# Substitutions in a minibinder against a Hibiscus Yippee domain

The target was a Yippee domain-containing protein from Hibiscus syriacus, possibly a single domain of it: MGERPPNTIRFPRNTPTGFLLCIHCRTHLAPLYDCLGSIEWPTPANGVIFRSAVNVRADRFGLFRHNIPMVYVRCNGCNRIIGEKIGVRDPPANRVYEGNYIFHLDHVLRWDGYDLRDPITSDLVLDNDGIP

The starting minibinder had 66 residues: SAKSMLKVLAFIASVAPEKITPEKIEPYLKYFPPETRARLRALAKERSPAALREFGEIVRKAVKAQ

Structure prediction before any mutation:
Amino acid sequence: MGERPPNTIRFPRNTPTGFLLCIHCRTHLAPLYDCLGSIEWPTPANGVIFRSAVNVRADRFGLFRHNIPMVYVRCNGCNRIIGEKIGVRDPPANRVYEGNYIFHLDHVLRWDGYDLRDPITSDLVLDNDGIP
Amino acid sequence: SAKSMLKVLAFIASVAPEKITPEKIEPYLKYFPPETRARLRALAKERSPAALREFGEIVRKAVKAQ
């Protein structure tokens, strides 16, 4: 078992629009202002594309979805797969999202500047020991 | 799958409601009854804060019903 990288990068609680956290270990993952929107295409299951991510690492292994190369992305805090990184084709395609990160919504929480929330339902997370 | 697509729409409605437009939501409407589609289109066209809140509530309810 290899040593996990540190998960030490933290966003301030007043980060504009808030940020995502890993649902399992509360590691900070990405600021919400980096959200690029829905994924109508390519359509990975329940994922949302982000311009940047912190405290994550690309896995050695990947996959193809709809002929787009992707690598799995793991949380540095808990080592679980939480999404993918969209690969760059050779030659580069006219794809807006190459090099960006997909987070699977079942693996994250949302900090909205005031409360920790389920990213899908917006329900409050009642276990609030994890003040961001 | 329907549940996965609805989850993405619910997230966008909460995080980036400015991306909610009739054009952007159209691929998602097949997952709703016809009367709900008309309402969602109208809300996405209006785009007032109240309309986007109602839009988000409709979508989140649909996710919970899955």
């Amino acid at each position: 078992m290899g040593e996990r990288p540190p998960n030490t990068i933290r966003f301030p609680r007043n980060t504009p629009t808030g940020f995502l956290l890993c649902i399992h270990c509360r590691t900070h993952l990405a600021p919400l202002y980096d959200c690029l929107g829905s994924i109508e295409w390519p359509t990975p299951a329940n994922g949302v594309i982000f311009r940047s991510a912190v405290n994550v690492r690309a896995d050695r292994f990947g996959l193809f979805r709809h002929n787009i190369p992707m690598v799995y992305v793991r949380c540095n805090g808990c080592n679980r797969i939480i999404g993918e990184k969209i690969g760059v084709r050779d030659p580069p395609a006219n794809r807006v999202y190459e090099g960006n990160y997909i987070f699977h919504l079942d693996h994250v929480l949302r900090w909205d500047g005031y409360d920790l929330r389920d990213p899908i339902t917006s329900d409050l997370v009642l276990d609030n020991d994890g003040i961001p | 799958s329907a549940k996965s697509m609805l989850k993405v729409l619910a997230f966008i409605a909460s995080v980036a409601p400015e991306k909610i437009t009739p054009e952007k939501i159209e691929p998602y409407l097949k997952y709703f009854p016809p009367e709900t589609r008309a309402r969602l289109r109208a809300l996405a066209k209006e785009r007032s804060p109240a309309a986007l809140r109602e839009f988000g509530e409709i979508v989140r309810k649909a996710v919970k019903a899955q």

The binder's first helix lay across a largely hydrophobic site. Its Phe11 met target Leu20, Val48, Phe50, Leu105 and Pro119, with binder Val8 and Val15 on either side. Binder Lys7 formed a salt bridge with target Asp106, and helix 4 rested against target Thr121.

All structures and binding effects were computed rather than measured. Each round modified the template, meaning the best design so far. Residues below belong to the binder unless marked as the target's.

## Round 1: Val11 and Trp12

Valine in place of Phe11, with tryptophan in place of Ile12, was predicted to be strongly deleterious. No reliable complex emerged. Valine probably could not fill the ring's hydrophobic pocket, while tryptophan may have crowded target Gly37, where isoleucine had rested.

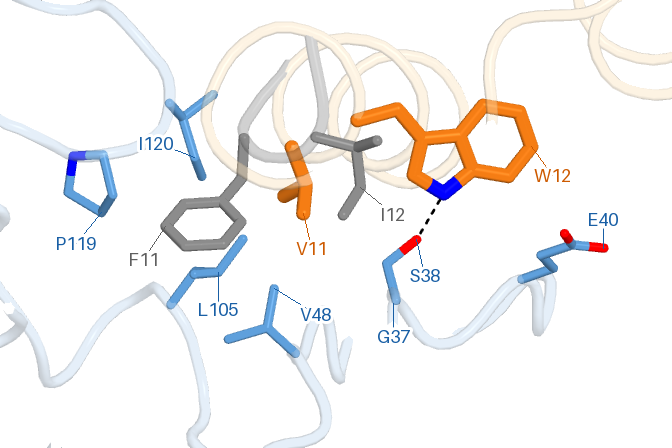
Val11 and Trp12 near target Gly37, Val48 and Leu105, with old side chains gray, new ones orange and target residues blue. Here and below, any dashes link polar atoms that lie close in one sampled model; only those that persist from model to model count as bonds in the text.

## Round 2: Tyr14 and Ser19

Tyrosine in place of Ser14 and serine in place of Lys19 scored above the template, and both were kept. Ser14 had only grazed target Arg110, whereas tyrosine lay against it and formed a hydrogen bond. In the loop after helix 1, Ser19 gave up contact with target Leu36 but hydrogen-bonded to the backbone of target Gly37, a natural partner for a short hydroxyl side chain. Either substitution could have supplied the gain.

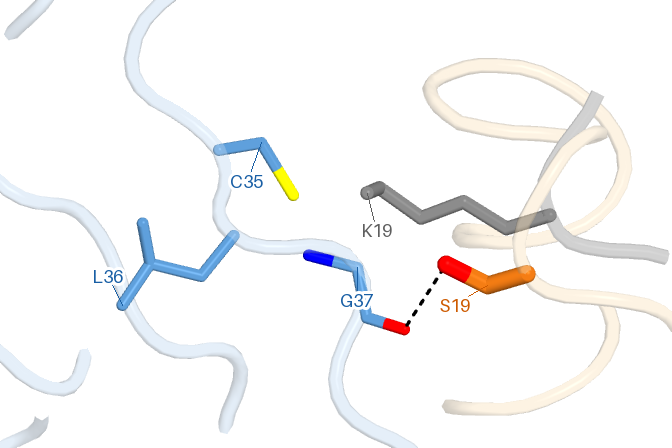
Serine in place of Lys19 beside target Cys35, Leu36 and Gly37.

## Round 3: Ile11 and His60

Isoleucine in place of Phe11 and histidine in place of Arg60 made a much poorer predicted binder, with no dependable placement. Isoleucine is hydrophobic but may not replace a broad, flat ring. Arg60's contact with target Thr121 could also have mattered.

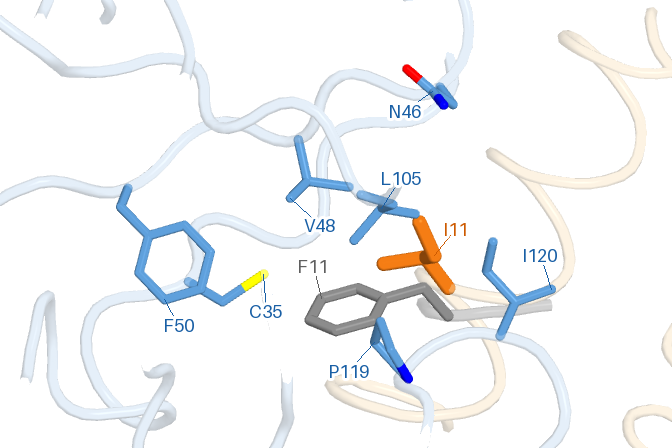
Ile11 overlaid on the earlier pose, near target Val48, Phe50 and Leu105.

## Round 4: Met19 and Asn64

With methionine in place of Ser19 and asparagine in place of Lys64, the predicted effect was strongly negative. Methionine, lacking a hydroxyl, lost the bond to target Gly37, and the shorter Asn64 in helix 4 no longer reached target Thr121. A new salt bridge between Lys24 and target Glu40 apparently did not compensate.

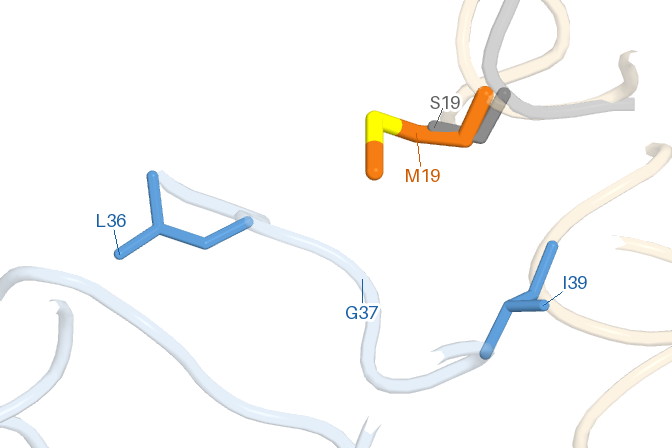
Methionine in place of Ser19 near target Leu36, Gly37 and Ile39.

## Round 5: Phe28 and Glu63

Phenylalanine in place of Tyr28, plus glutamate in place of Val63, scored far below the template and left the binding mode uncertain. In helix 2, phenylalanine lacked the hydroxyl for Tyr28's bond to the backbone of target Ile39. The cost might equally have come from putting a charge near hydrophobic target Ile120.

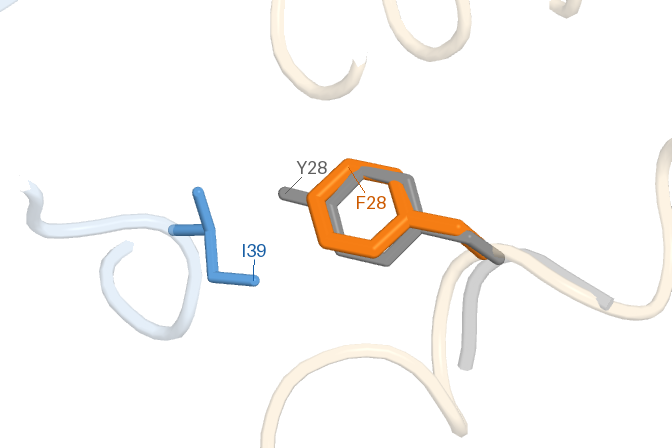
Phe28 overlaid on the earlier pose, beside target Ile39.

## Round 6: Val4 and Tyr11

Valine in place of Ser4 and tyrosine in place of Phe11 were predicted to be highly deleterious, yielding no trustworthy complex. Burying a hydroxyl in the nonpolar pocket was a plausible penalty, though branching near target Ala45, Ser4's partner, may have contributed.

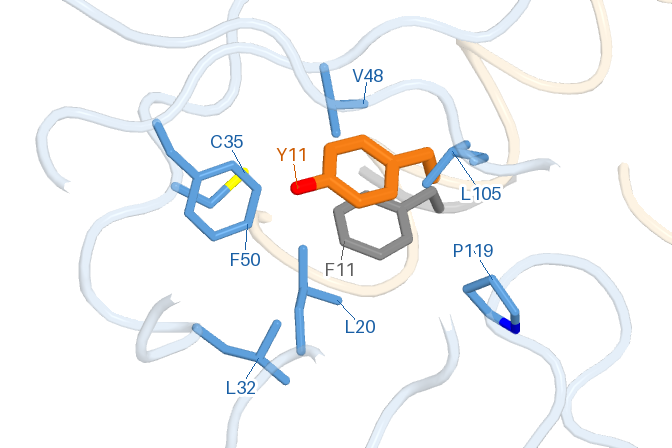
Tyr11 overlaid on the earlier pose, among target Leu20, Phe50 and Pro119.

## Round 7: Leu7 and Thr12

Leucine in place of Lys7, with threonine in place of Ile12, scored far below the template and could not be placed reliably. Leucine had no charge to offer target Asp106, and threonine had less nonpolar surface for target Gly37 and Ile39.

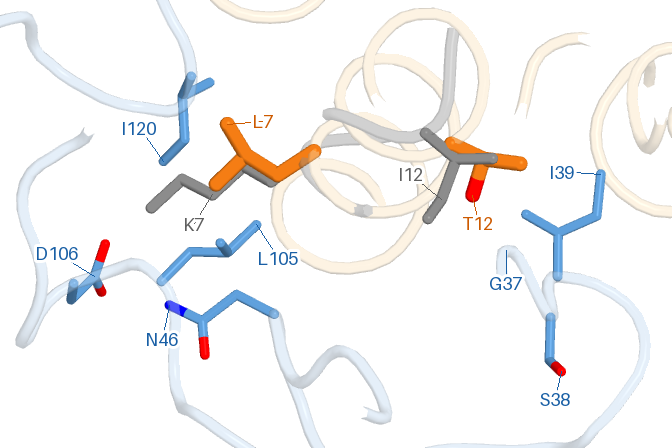
Leu7 and Thr12 overlaid on the earlier pose, near target Ile39, Asp106 and Ile120.

## Round 8: Lys8 and Phe15

The predicted effect of lysine in place of Val8 and phenylalanine in place of Val15 was sharply negative, with no convincing pose. Val8 had fitted against target Asn46 and Val48, and Val15 against target Leu32 and Cys35. Larger side chains may have held helix 1 off this surface.

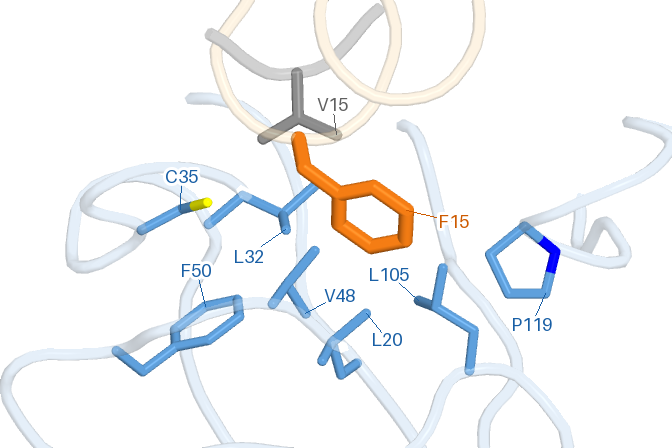
Phenylalanine in place of Val15 near target Leu32, Cys35 and Phe50.

## Round 9: Phe8 and Leu25

Phenylalanine in place of Val8 and leucine in place of Ile25 gave a far poorer predicted binder of uncertain orientation. Ile25 in helix 2 had only brushed target Ile39, so crowding at position 8 seemed the likelier cause.

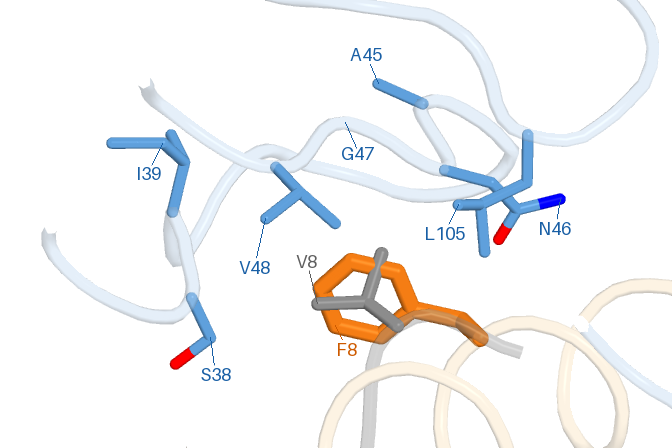
Phenylalanine in place of Val8 near target Asn46, Gly47 and Val48.

## Round 10: Arg7 and Trp15

Arginine in place of Lys7, with tryptophan in place of Val15, was predicted to be strongly deleterious. The interface could not be modelled with confidence. Arginine preserved the charge but changed the shape, while tryptophan was probably too bulky beside target Leu32 and Cys35.

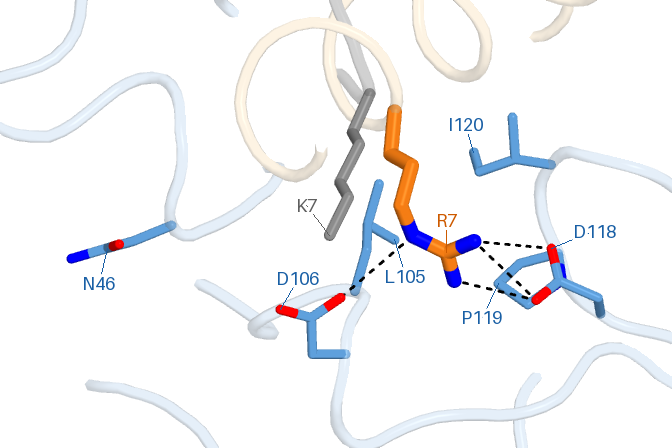
Arginine in place of Lys7 near target Asn46, Asp106 and Ile120.

## Round 11: Ile7 and Glu24

Isoleucine in place of Lys7 and glutamate in place of Lys24 scored far below the template, without a credible complex. Both lysines had sat by acidic residues, Lys7 at target Asp106 and helix 2's Lys24 at target Glu40. Removing one charge and reversing the other may have spoiled that match.

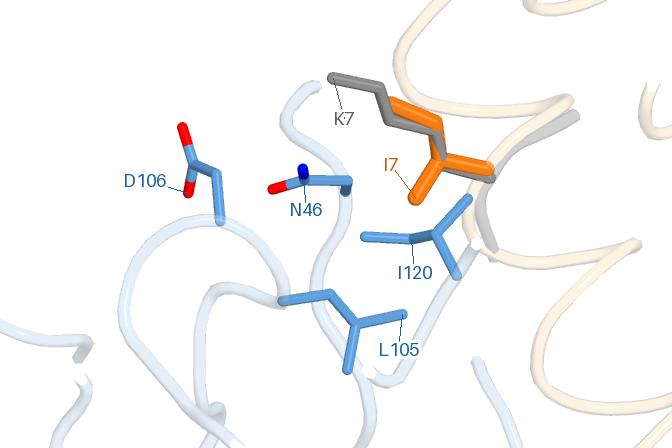
Isoleucine in place of Lys7 near target Asp106 and Ile120.

## Round 12: Asn12 and Glu45

Asparagine in place of Ile12, with glutamate in place of Lys45, was predicted to be neutral, and the template stayed unchanged. Asparagine retained the contacts with target Gly37 and Ile39, suggesting that this spot tolerated polarity, although Ser19 lost its hydrogen bond. Position 45 in helix 3 made no lasting target contact with either side chain.

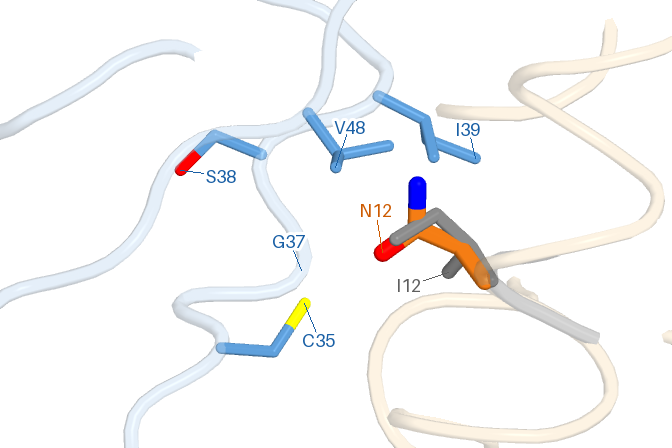
Asparagine in place of Ile12 beside target Gly37, Ser38 and Ile39.

## Round 13: Gln8 and Tyr15

For glutamine in place of Val8 and tyrosine in place of Val15, the predicted effect was strongly negative. No clear binding mode remained. Both replacements were larger and more polar, probably a poor match for target Val48 and Leu32.

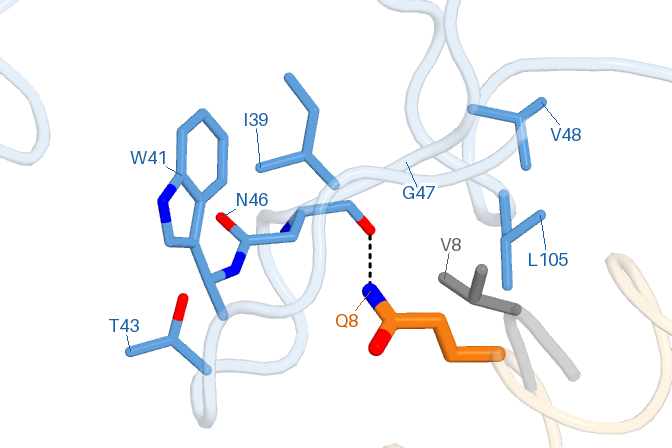
Glutamine in place of Val8 near target Asn46, Gly47 and Val48.

## Round 14: Lys14 and Leu28

Lysine in place of Tyr14 and leucine in place of Tyr28 were together predicted to be beneficial, and both entered the template. The tyrosines' hydrogen bonds to target Arg110 and Ile39 gave way to glancing contacts. Lys7 also lost its salt bridge, and Lys64 its contact with target Thr121. These losses did not explain the gain, but suggested that those interactions were dispensable.

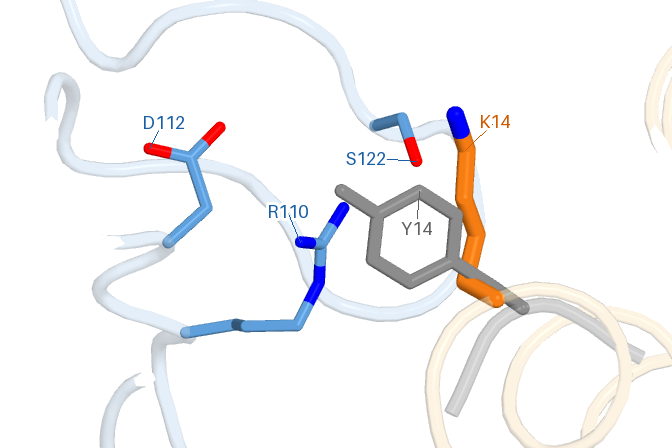
Lysine in place of Tyr14 near target Arg110, Asp112 and Ser122.

## Round 15: Arg7 and Tyr60

Arginine in place of Lys7 and tyrosine in place of Arg60 scored far below the new template. Arginine restored the salt bridge to target Asp106 and still touched target Ile120, while tyrosine stayed against target Thr121. The contacts left the drop unexplained.

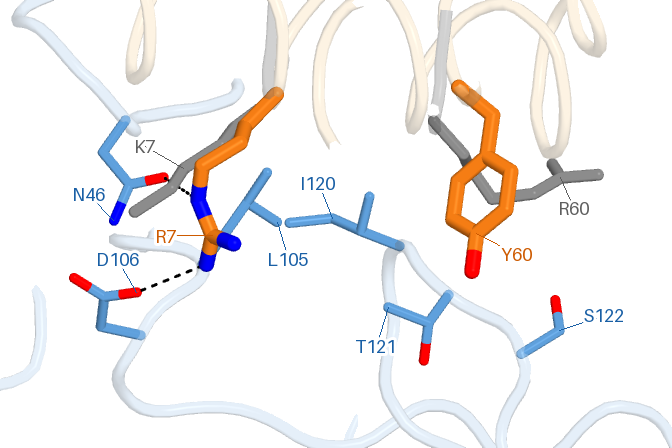
Arg7 and Tyr60 near target Asp106, Ile120 and Thr121.

## Round 16: Met7 and Tyr8

Methionine in place of Lys7, plus tyrosine in place of Val8, produced a much poorer predicted binder with no reliable pose. Methionine might have mimicked lysine's contact with target Ile120, but a ring probably overfilled valine's space by target Asn46 and Val48.

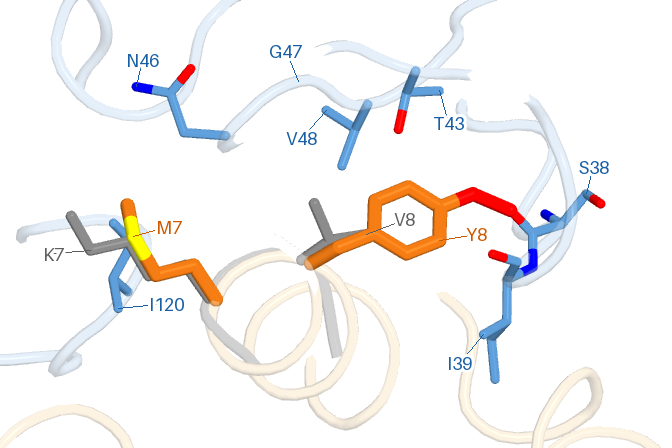
Met7 and Tyr8 near target Asn46, Val48 and Ile120.

## Round 17: Tyr11 and Val16

Tyrosine in place of Phe11 and valine in place of Ala16 were predicted to be highly deleterious, leaving the complex undefined. Loop residue Ala16 had only skimmed target Cys35 and Gly37. The parallel with round 6 pointed toward the added hydroxyl, without proving it responsible.

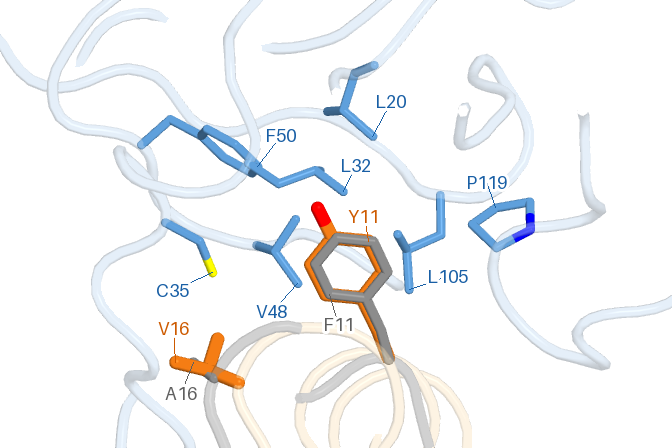
Tyr11 and Val16 overlaid on the earlier pose, near target Leu20, Cys35 and Phe50.

## Round 18: Phe9 and Ala15

Phenylalanine in place of Leu9 and alanine in place of Val15 scored far below the template. Alanine still reached target Leu32 and Cys35, but positions 9 and 12 lost target Ile39, and Ser19 left target Gly37. Either substitution may have shifted helix 1 away from that target loop.

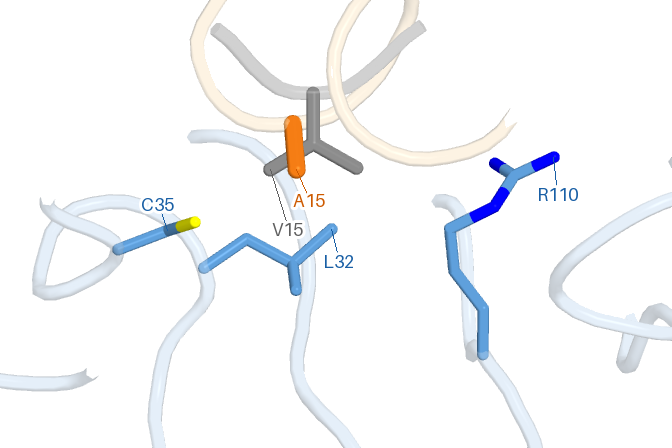
Alanine in place of Val15 near target Leu32, Cys35 and Arg110.

## The resulting design

The best design came from round 14, carried Lys14, Ser19 and Leu28, and scored far above the start with a confidently predicted interface: SAKSMLKVLAFIAKVAPESITPEKIEPLLKYFPPETRARLRALAKERSPAALREFGEIVRKAVKAQ

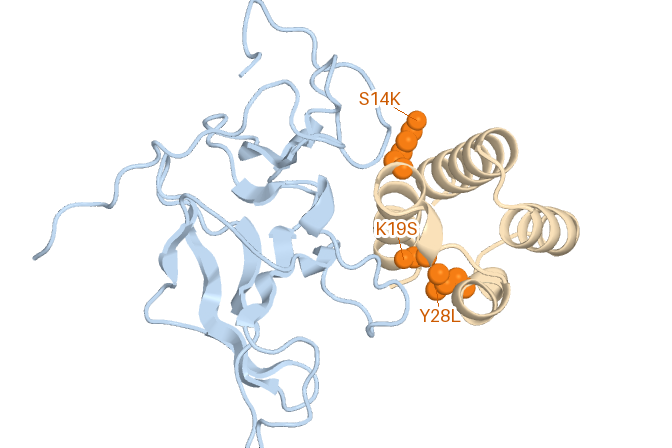
The final complex, with the target pale blue, the binder pale orange and side chains that differ from the start as orange spheres.

## What this target wants

Substitutions always came in pairs, so preferences at single positions remained inferences. The predictions favored a helix with phenylalanine at 11, in the pocket formed by target Leu20, Val48, Phe50, Leu105 and Pro119, flanked by compact valines at 8 and 15.

Around that core, they favored Leu9 and Lys24 against target Ile39, a small hydrogen-bond donor at 19 for target Gly37, Lys7 on target Ile120 and Arg60 on target Thr121. Position 12 accepted isoleucine or asparagine, and positions 14 and 28 needed no hydrogen bonds to the target.

The predictions argued against shrinking or hydroxylating Phe11, enlarging either valine and replacing Lys7. Extra salt bridges at the rim did not guarantee a better predicted binder.